# A Nanobody on the Helical Face of a Putative Quinol Monooxygenase

## The two sequences

The target was a putative quinol monooxygenase from Actinomycetes, and the chain shown may be one domain of it. The binder was a nanobody of 119 residues. Both are numbered sequentially along the chain shown, not by an antibody scheme.

Target sequence: MLTAILDLSLRPDDLEASLATLREILVDTRAFPGCAGVEVLVDTTDPTHVVVFERWDSDEADAAYRAWRAGEGASGLGDLLAAPPTLTRFHTVD

Starting nanobody sequence: QVQLQESGGGLVQAGGSLRLSCAASGIAVSRSAVAWYRQTPGKQRERIAIIFRSGSIMYVDSVKGRFTISRDDAKNTMYLQMNSLIPEDTAVYYCNLGTASLEGTEEFWGRGTQVTVSS

All structures and binding effects described here were computed; none was measured in a laboratory.

## The site

The target's site combined two helical stretches, Arg23 to Ala31 and Trp68 to Arg69, with two loops, Phe32 to Pro33 and Glu72 to Ser75. It was a mixed surface: Val27, Ala31, Phe32, Pro33 and Trp68 offered nonpolar contact, while Arg23, Glu24, Asp28, Arg30 and Glu72 carried charge.

In the starting model, the nanobody's CDR2 did most of the work. Its Phe52 lay against target residues Asp28, Ala31, Phe32 and Trp68, and Met58 touched Phe32 and Pro33. From CDR1, Arg31 formed a salt bridge with Glu24; from CDR3, Ala100 sat against Arg23 and Glu24. The framework residue Arg47 used its side chain to hydrogen-bond to the backbone of Ala31.

## CDR2 and CDR1 over the first helix and Trp68

The first mutant carried S54V in CDR2. It was a far poorer predicted binder than the parent sequence, which was kept. Ser54 had made a backbone hydrogen bond to the target's Asp28 and rested on Trp68. The model of the mutant gave no reliable placement, so the fate of these contacts is unknown. Valine can still offer its backbone and is nonpolar enough to suit Trp68, so the contacts do not explain the result.

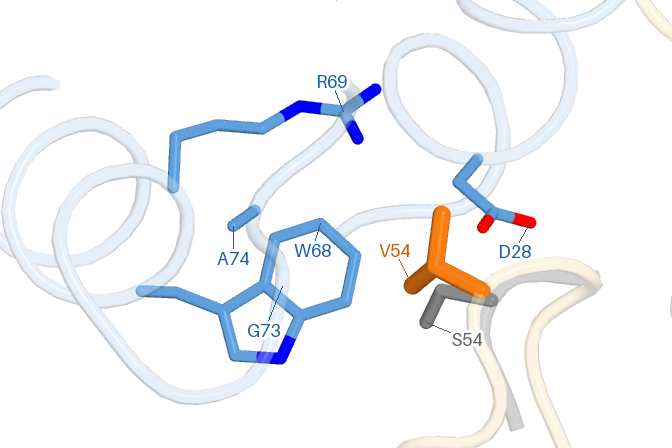
S54V, with the old side chain in gray, the new one in orange and target residues Asp28, Trp68, Arg69, Gly73 and Ala74 in blue, laid onto the earlier pose. Only one of the repeated predictions is pictured each time, with dashes for its possible hydrogen bonds; only those that persist from model to model count as bonds in the text.

The next mutant replaced another CDR2 serine, S56R. It underperformed the parent sequence heavily in silico and was dropped. Ser56 had hydrogen-bonded to the target's Trp68 and Glu72 while also touching the Trp68 side chain. Arginine might have paired with the negative Glu72, but no trustworthy pose emerged. Its much greater size may have been the difficulty.

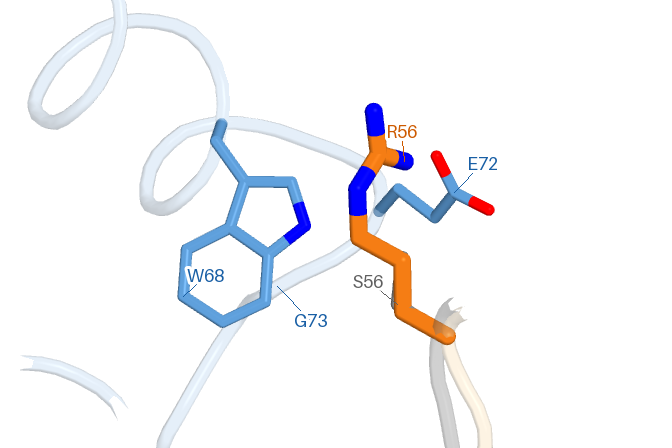
S56R laid onto the earlier pose, with target residues Trp68, Glu72 and Gly73.

In CDR1, the replacement tested was R31L. The mutant was predicted to bind much more weakly, and the parent sequence stood. Arg31 had formed a salt bridge with the target's Glu24, whereas Leu31 made no steady contact with the target. A new contact between the binder's Thr105 and the target's Arg30 did not make up for this. The likely reason is the loss of a positive charge opposite Glu24.

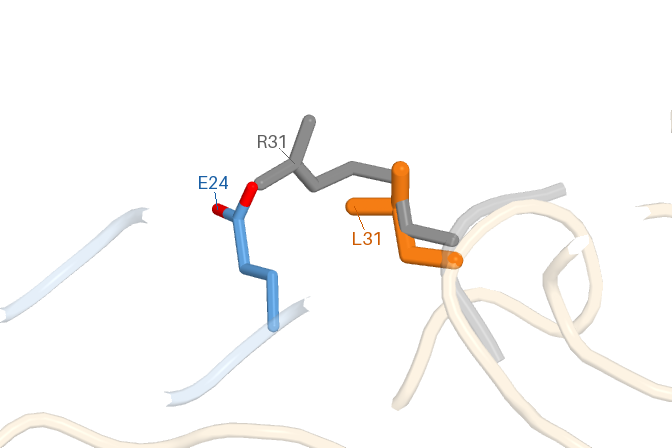
R31L beside target residue Glu24.

A mutant with four replacements followed: R53K/S56T/I57V in CDR2 and T105K in CDR3. Predicted binding was greatly reduced, and none of the four was retained. Arg53 had bridged to Glu24, touched Val27 and used its backbone to hydrogen-bond to Asp28, all on the target. Ser56 held its place by Trp68 and Glu72, Ile57 had no steady contact, and Thr105 only grazed Val27 and Arg30. The mutant's pose was too uncertain to read. Lys105 may have been unwelcome near the positive Arg30, but the blame cannot be divided among the four.

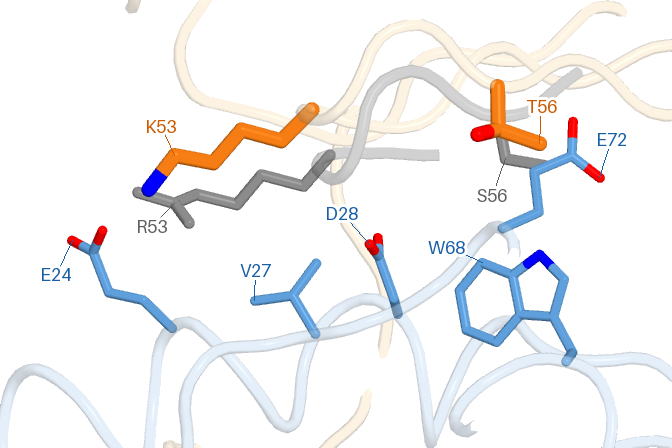
R53K and S56T laid onto the earlier pose, with target residues Glu24, Val27, Asp28, Trp68 and Glu72.

## CDR3 beside Arg23, CDR1 beside Val27

A CDR3 mutant carried A100K. It was a far poorer predicted binder, so Ala100 remained. This alanine had nestled against the target's Arg23 and Glu24, and the model could not settle on a position for the mutant. Lysine could attract Glu24 but repel Arg23; its length may also have been too much for a place filled by a methyl group.

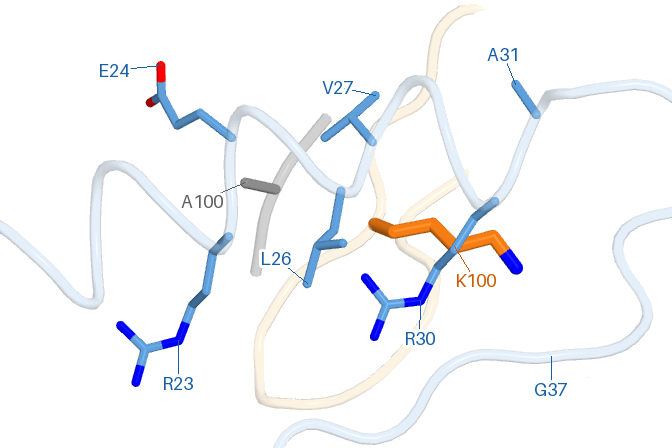
A100K laid onto the earlier pose, with target residues Arg23, Glu24, Leu26, Val27, Arg30, Ala31 and Gly37.

The following mutant paired A33V in CDR1 with S101G in CDR3. It outperformed the parent sequence in silico and became the new parent. Ala33 had only brushed the target's Val27 and Asp28, while Val33 made a firmer contact with Val27. Residue 101 stayed at the edge of Arg23 either way. Extra nonpolar contact at Val27 is a plausible source of the gain, although the two replacements were never separated.

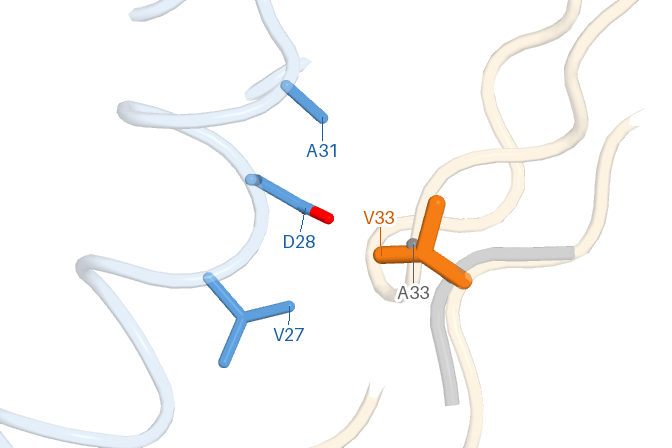
A33V with target residues Val27, Asp28 and Ala31.

## Phe52 and its neighbors

The next mutant combined F52Y in CDR2 with T99A/E103I/T105S in CDR3. It was expected to hurt binding badly, and the parent sequence was unchanged. Phe52 had been in contact with the target's Asp28, Ala31, Phe32 and Trp68. Thr99 and Thr105 were peripheral, and Glu103 had no steady contact. With no dependable pose, the contacts cannot show which replacement did the damage; tyrosine's added hydroxyl among largely nonpolar neighbors is one candidate.

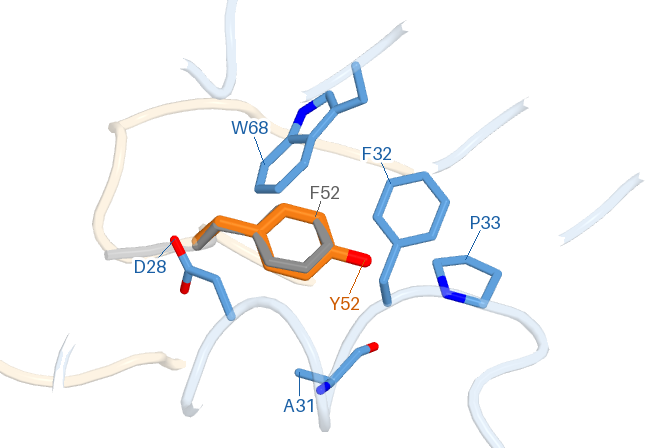
F52Y laid onto the earlier pose, with target residues Asp28, Ala31, Phe32, Pro33 and Trp68.

Another fourfold mutant brought together R31K/V33I in CDR1, R53K in CDR2 and T99S in CDR3. It fell far short of the parent sequence in predicted binding and was set aside. Both lysines kept the positive charge that had faced the target's Glu24, and isoleucine kept a nonpolar side chain near Val27. Even so, the model was not confident of where the binder sat. Nothing in the contacts says which of these modest changes mattered.

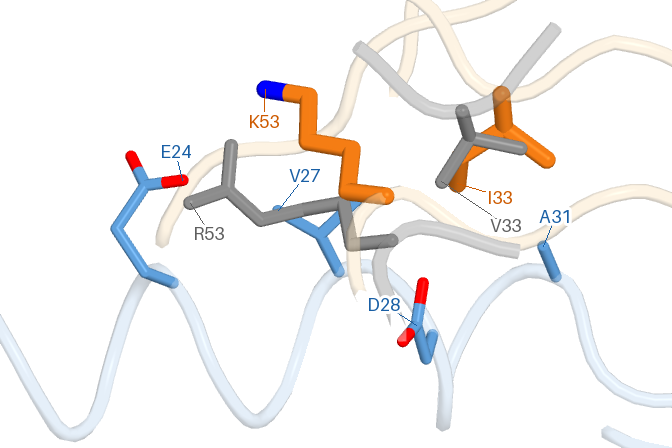
R53K and V33I with target residues Glu24, Val27, Asp28 and Ala31.

Three CDR2 replacements, I50V/F52L/R53Y, were then joined to G101Q in CDR3. The mutant was predicted to bind far more weakly, and its parent was retained. Leu52 kept contact with the target's Ala31 and Trp68 but lost Asp28 and Phe32. Tyr53 kept the backbone hydrogen bond to Asp28 but gave up Glu24 and Val27. Val50 lost a faint touch on Ala31, and Gln101 still only skimmed Arg23. Elsewhere, Val33 reached Ala31 and Ser54 gained a hydrogen bond to Asp28, while Ser56 lost its contact with Glu72. The smaller, non-aromatic Leu52 may have filled its place less well, but it was not tested alone.

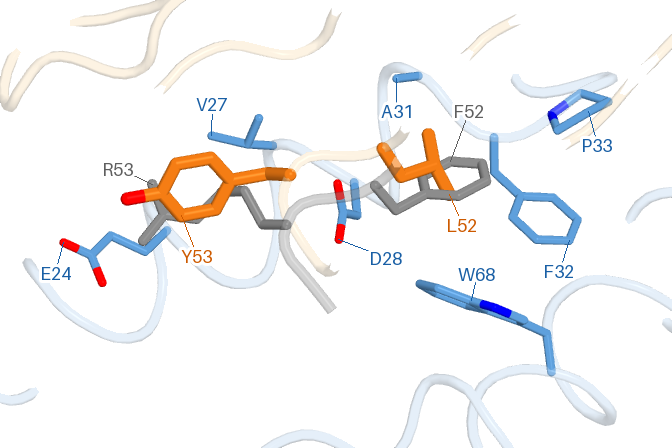
F52L and R53Y with target residues Glu24, Val27, Asp28, Ala31, Phe32, Pro33 and Trp68.

## CDR3 at the helix edge and CDR2 at Val27

Position 100 was revisited with A100Y. Predicted binding was sharply reduced, and alanine stayed. The model again gave no firm placement against the target's Arg23 and Glu24. Tyrosine has no full charge, so bulk is the simpler suspicion here.

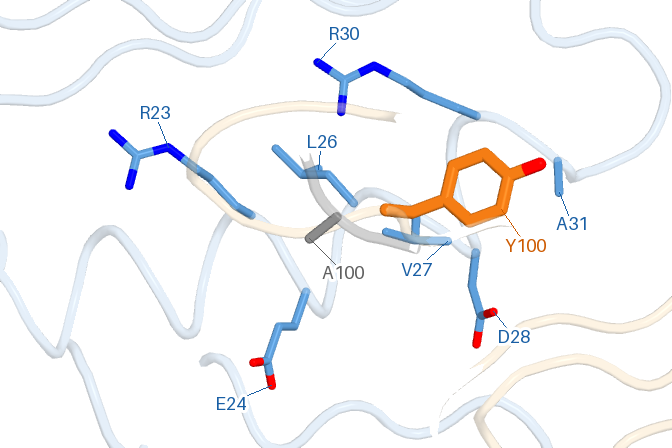
A100Y laid onto the earlier pose, with target residues Arg23, Glu24, Leu26, Val27, Asp28, Arg30 and Ala31.

The next mutant carried V33A in CDR1, R53L/M58F in CDR2 and L102R in CDR3. It was a better predicted binder and became the parent sequence, returning position 33 to alanine. Leu53 lost the salt bridge to the target's Glu24 but kept its contact with Val27 and its backbone hydrogen bond to Asp28. Phe58 touched the same Phe32, Pro33 and Trp68 as Met58 had. Ala33 went back to a light touch on Val27 and Asp28, and Arg102, like Leu102, only brushed Arg23. Leucine's nonpolar side chain suits Val27, and an aromatic ring suits the surroundings of residue 58, but the gain belongs to the set.

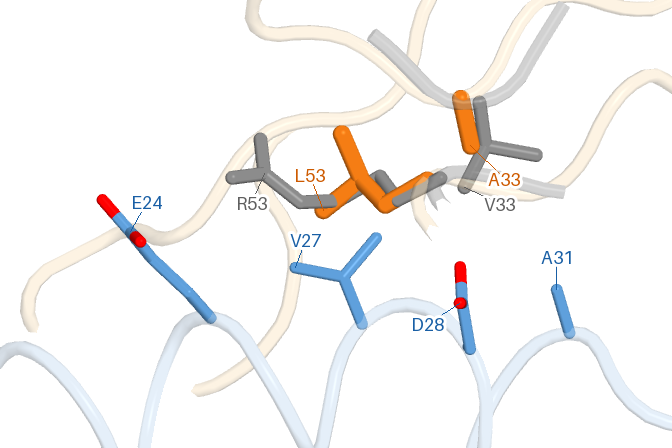
R53L and V33A with target residues Glu24, Val27, Asp28 and Ala31.

A further mutant joined F52Y to three CDR3 replacements, A100W/G101A/G104L. It was a much poorer predicted binder and was not carried forward. Phe52 and Ala100 had both been in solid contact with the target, whereas Gly101 and Gly104 lay lightly near Arg23 and Arg30. No clear pose was recovered. Tryptophan's size at position 100 may have contributed, but F52Y and the other changes confound the reading.

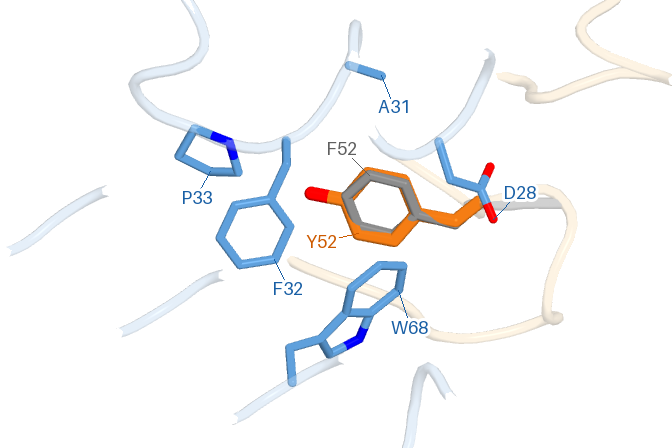
F52Y laid onto the earlier pose, with target residues Asp28, Ala31, Phe32, Pro33 and Trp68.

G104R was then tried on its own. The mutant underperformed by a large margin in silico, leaving the parent in place. Gly104 had lightly touched the target's Arg30; Arg104 lightly touched Arg23 instead. Several contacts were gained: Arg102 made a backbone hydrogen bond to Arg23, and Thr105 reached Val27 and hydrogen-bonded to Arg30. Ser54, however, lost Trp68. Placing another positive charge near the target's arginines may have outweighed the gains.

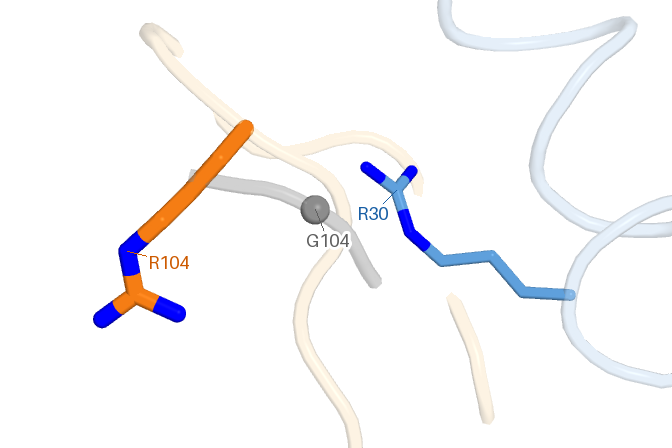
G104R beside target residue Arg30.

## CDR2 facing Trp68 and the Gly73 loop

S54V was tested again, now alongside Leu53, Phe58, Gly101 and Arg102. This time predicted binding was improved, and the mutant became the new parent sequence. Val54 kept the backbone hydrogen bond to the target's Asp28 and the contact with Trp68, and it also touched Gly73. The added nonpolar contact probably helped. Why the same replacement had fared so badly in the starting sequence is not clear from the contacts; one or more of the intervening changes presumably mattered.

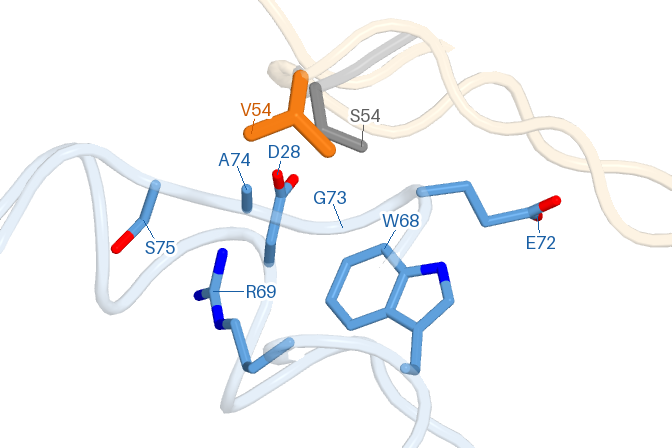
S54V with target residues Asp28, Trp68, Arg69, Glu72, Gly73, Ala74 and Ser75.

At the center of CDR2, F52P was examined alone. It was predicted to weaken binding severely, so Phe52 was kept. The parent's phenylalanine had spanned the target's Asp28, Ala31, Phe32 and Trp68, and the proline mutant had no well-defined pose. Proline offers neither the aromatic ring nor the same reach, which probably cost it dearly.

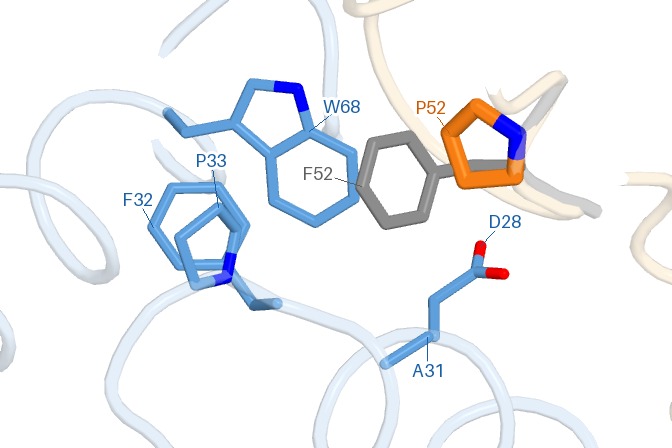
F52P laid onto the earlier pose, with target residues Asp28, Ala31, Phe32, Pro33 and Trp68.

S56F was likewise tested alone. It was a poorer predicted binder, by a clear but less drastic margin, and the parent sequence held. Phe56 still touched the target's Trp68 and Glu72 but lost the hydrogen bonds Ser56 had made to both. Nearby, Phe58 lost its contacts with Phe32 and Trp68. A large ring at position 56 seems to have cost more than it brought.

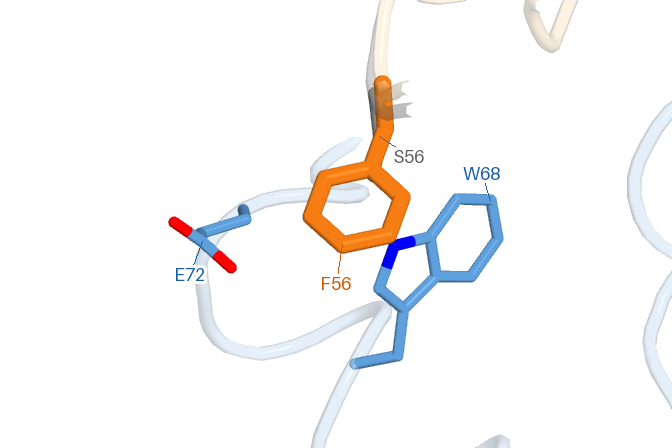
S56F with target residues Trp68 and Glu72.

The overall best was therefore the second S54V mutant, which differed from the starting nanobody by R53L/S54V/M58F/S101G/L102R. It was a far better predicted binder than the start.

Best nanobody sequence: QVQLQESGGGLVQAGGSLRLSCAASGIAVSRSAVAWYRQTPGKQRERIAIIFLVGSIFYVDSVKGRFTISRDDAKNTMYLQMNSLIPEDTAVYYCNLGTAGREGTEEFWGRGTQVTVSS

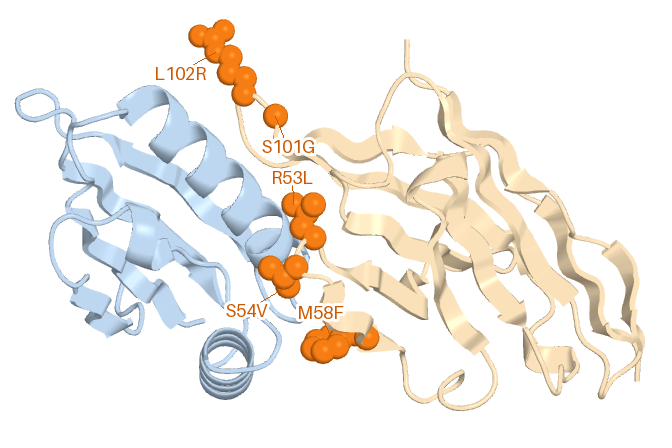
The whole complex, with the target in pale blue, the binder in pale orange and the side chains that differ from the start as orange spheres.

## What this target wants from a binder

The predictions favor a CDR2 built around Phe52, an aromatic side chain set among the target's Asp28, Ala31, Phe32 and Trp68. Proline failed there alone; tyrosine and leucine failed only in company, so the case against them is weaker. Beside it, a small, hydrogen-bonding serine is favored at position 56, where arginine and phenylalanine each did worse alone.

Nonpolar side chains are favored at 53, 54 and 58, facing Val27, Trp68 with Gly73, and the Phe32 to Pro33 loop respectively. The evidence for Leu53 and Phe58 comes from a grouped change, and Val54 helped only in the later sequence, so it should be judged in context.

In CDR1, Arg31 is favored for its charge pairing with Glu24, while position 33 is unsettled: both valine and alanine appeared in improved mutants. In CDR3, the predictions favor small residues, alanine at 100 and glycine at 104. Bulky replacements at 100 are best avoided, as is added positive charge at 104. The separate contributions of Gly101 and Arg102 remain unknown, and Arg47, with its hydrogen bond to the backbone of Ala31, was never varied.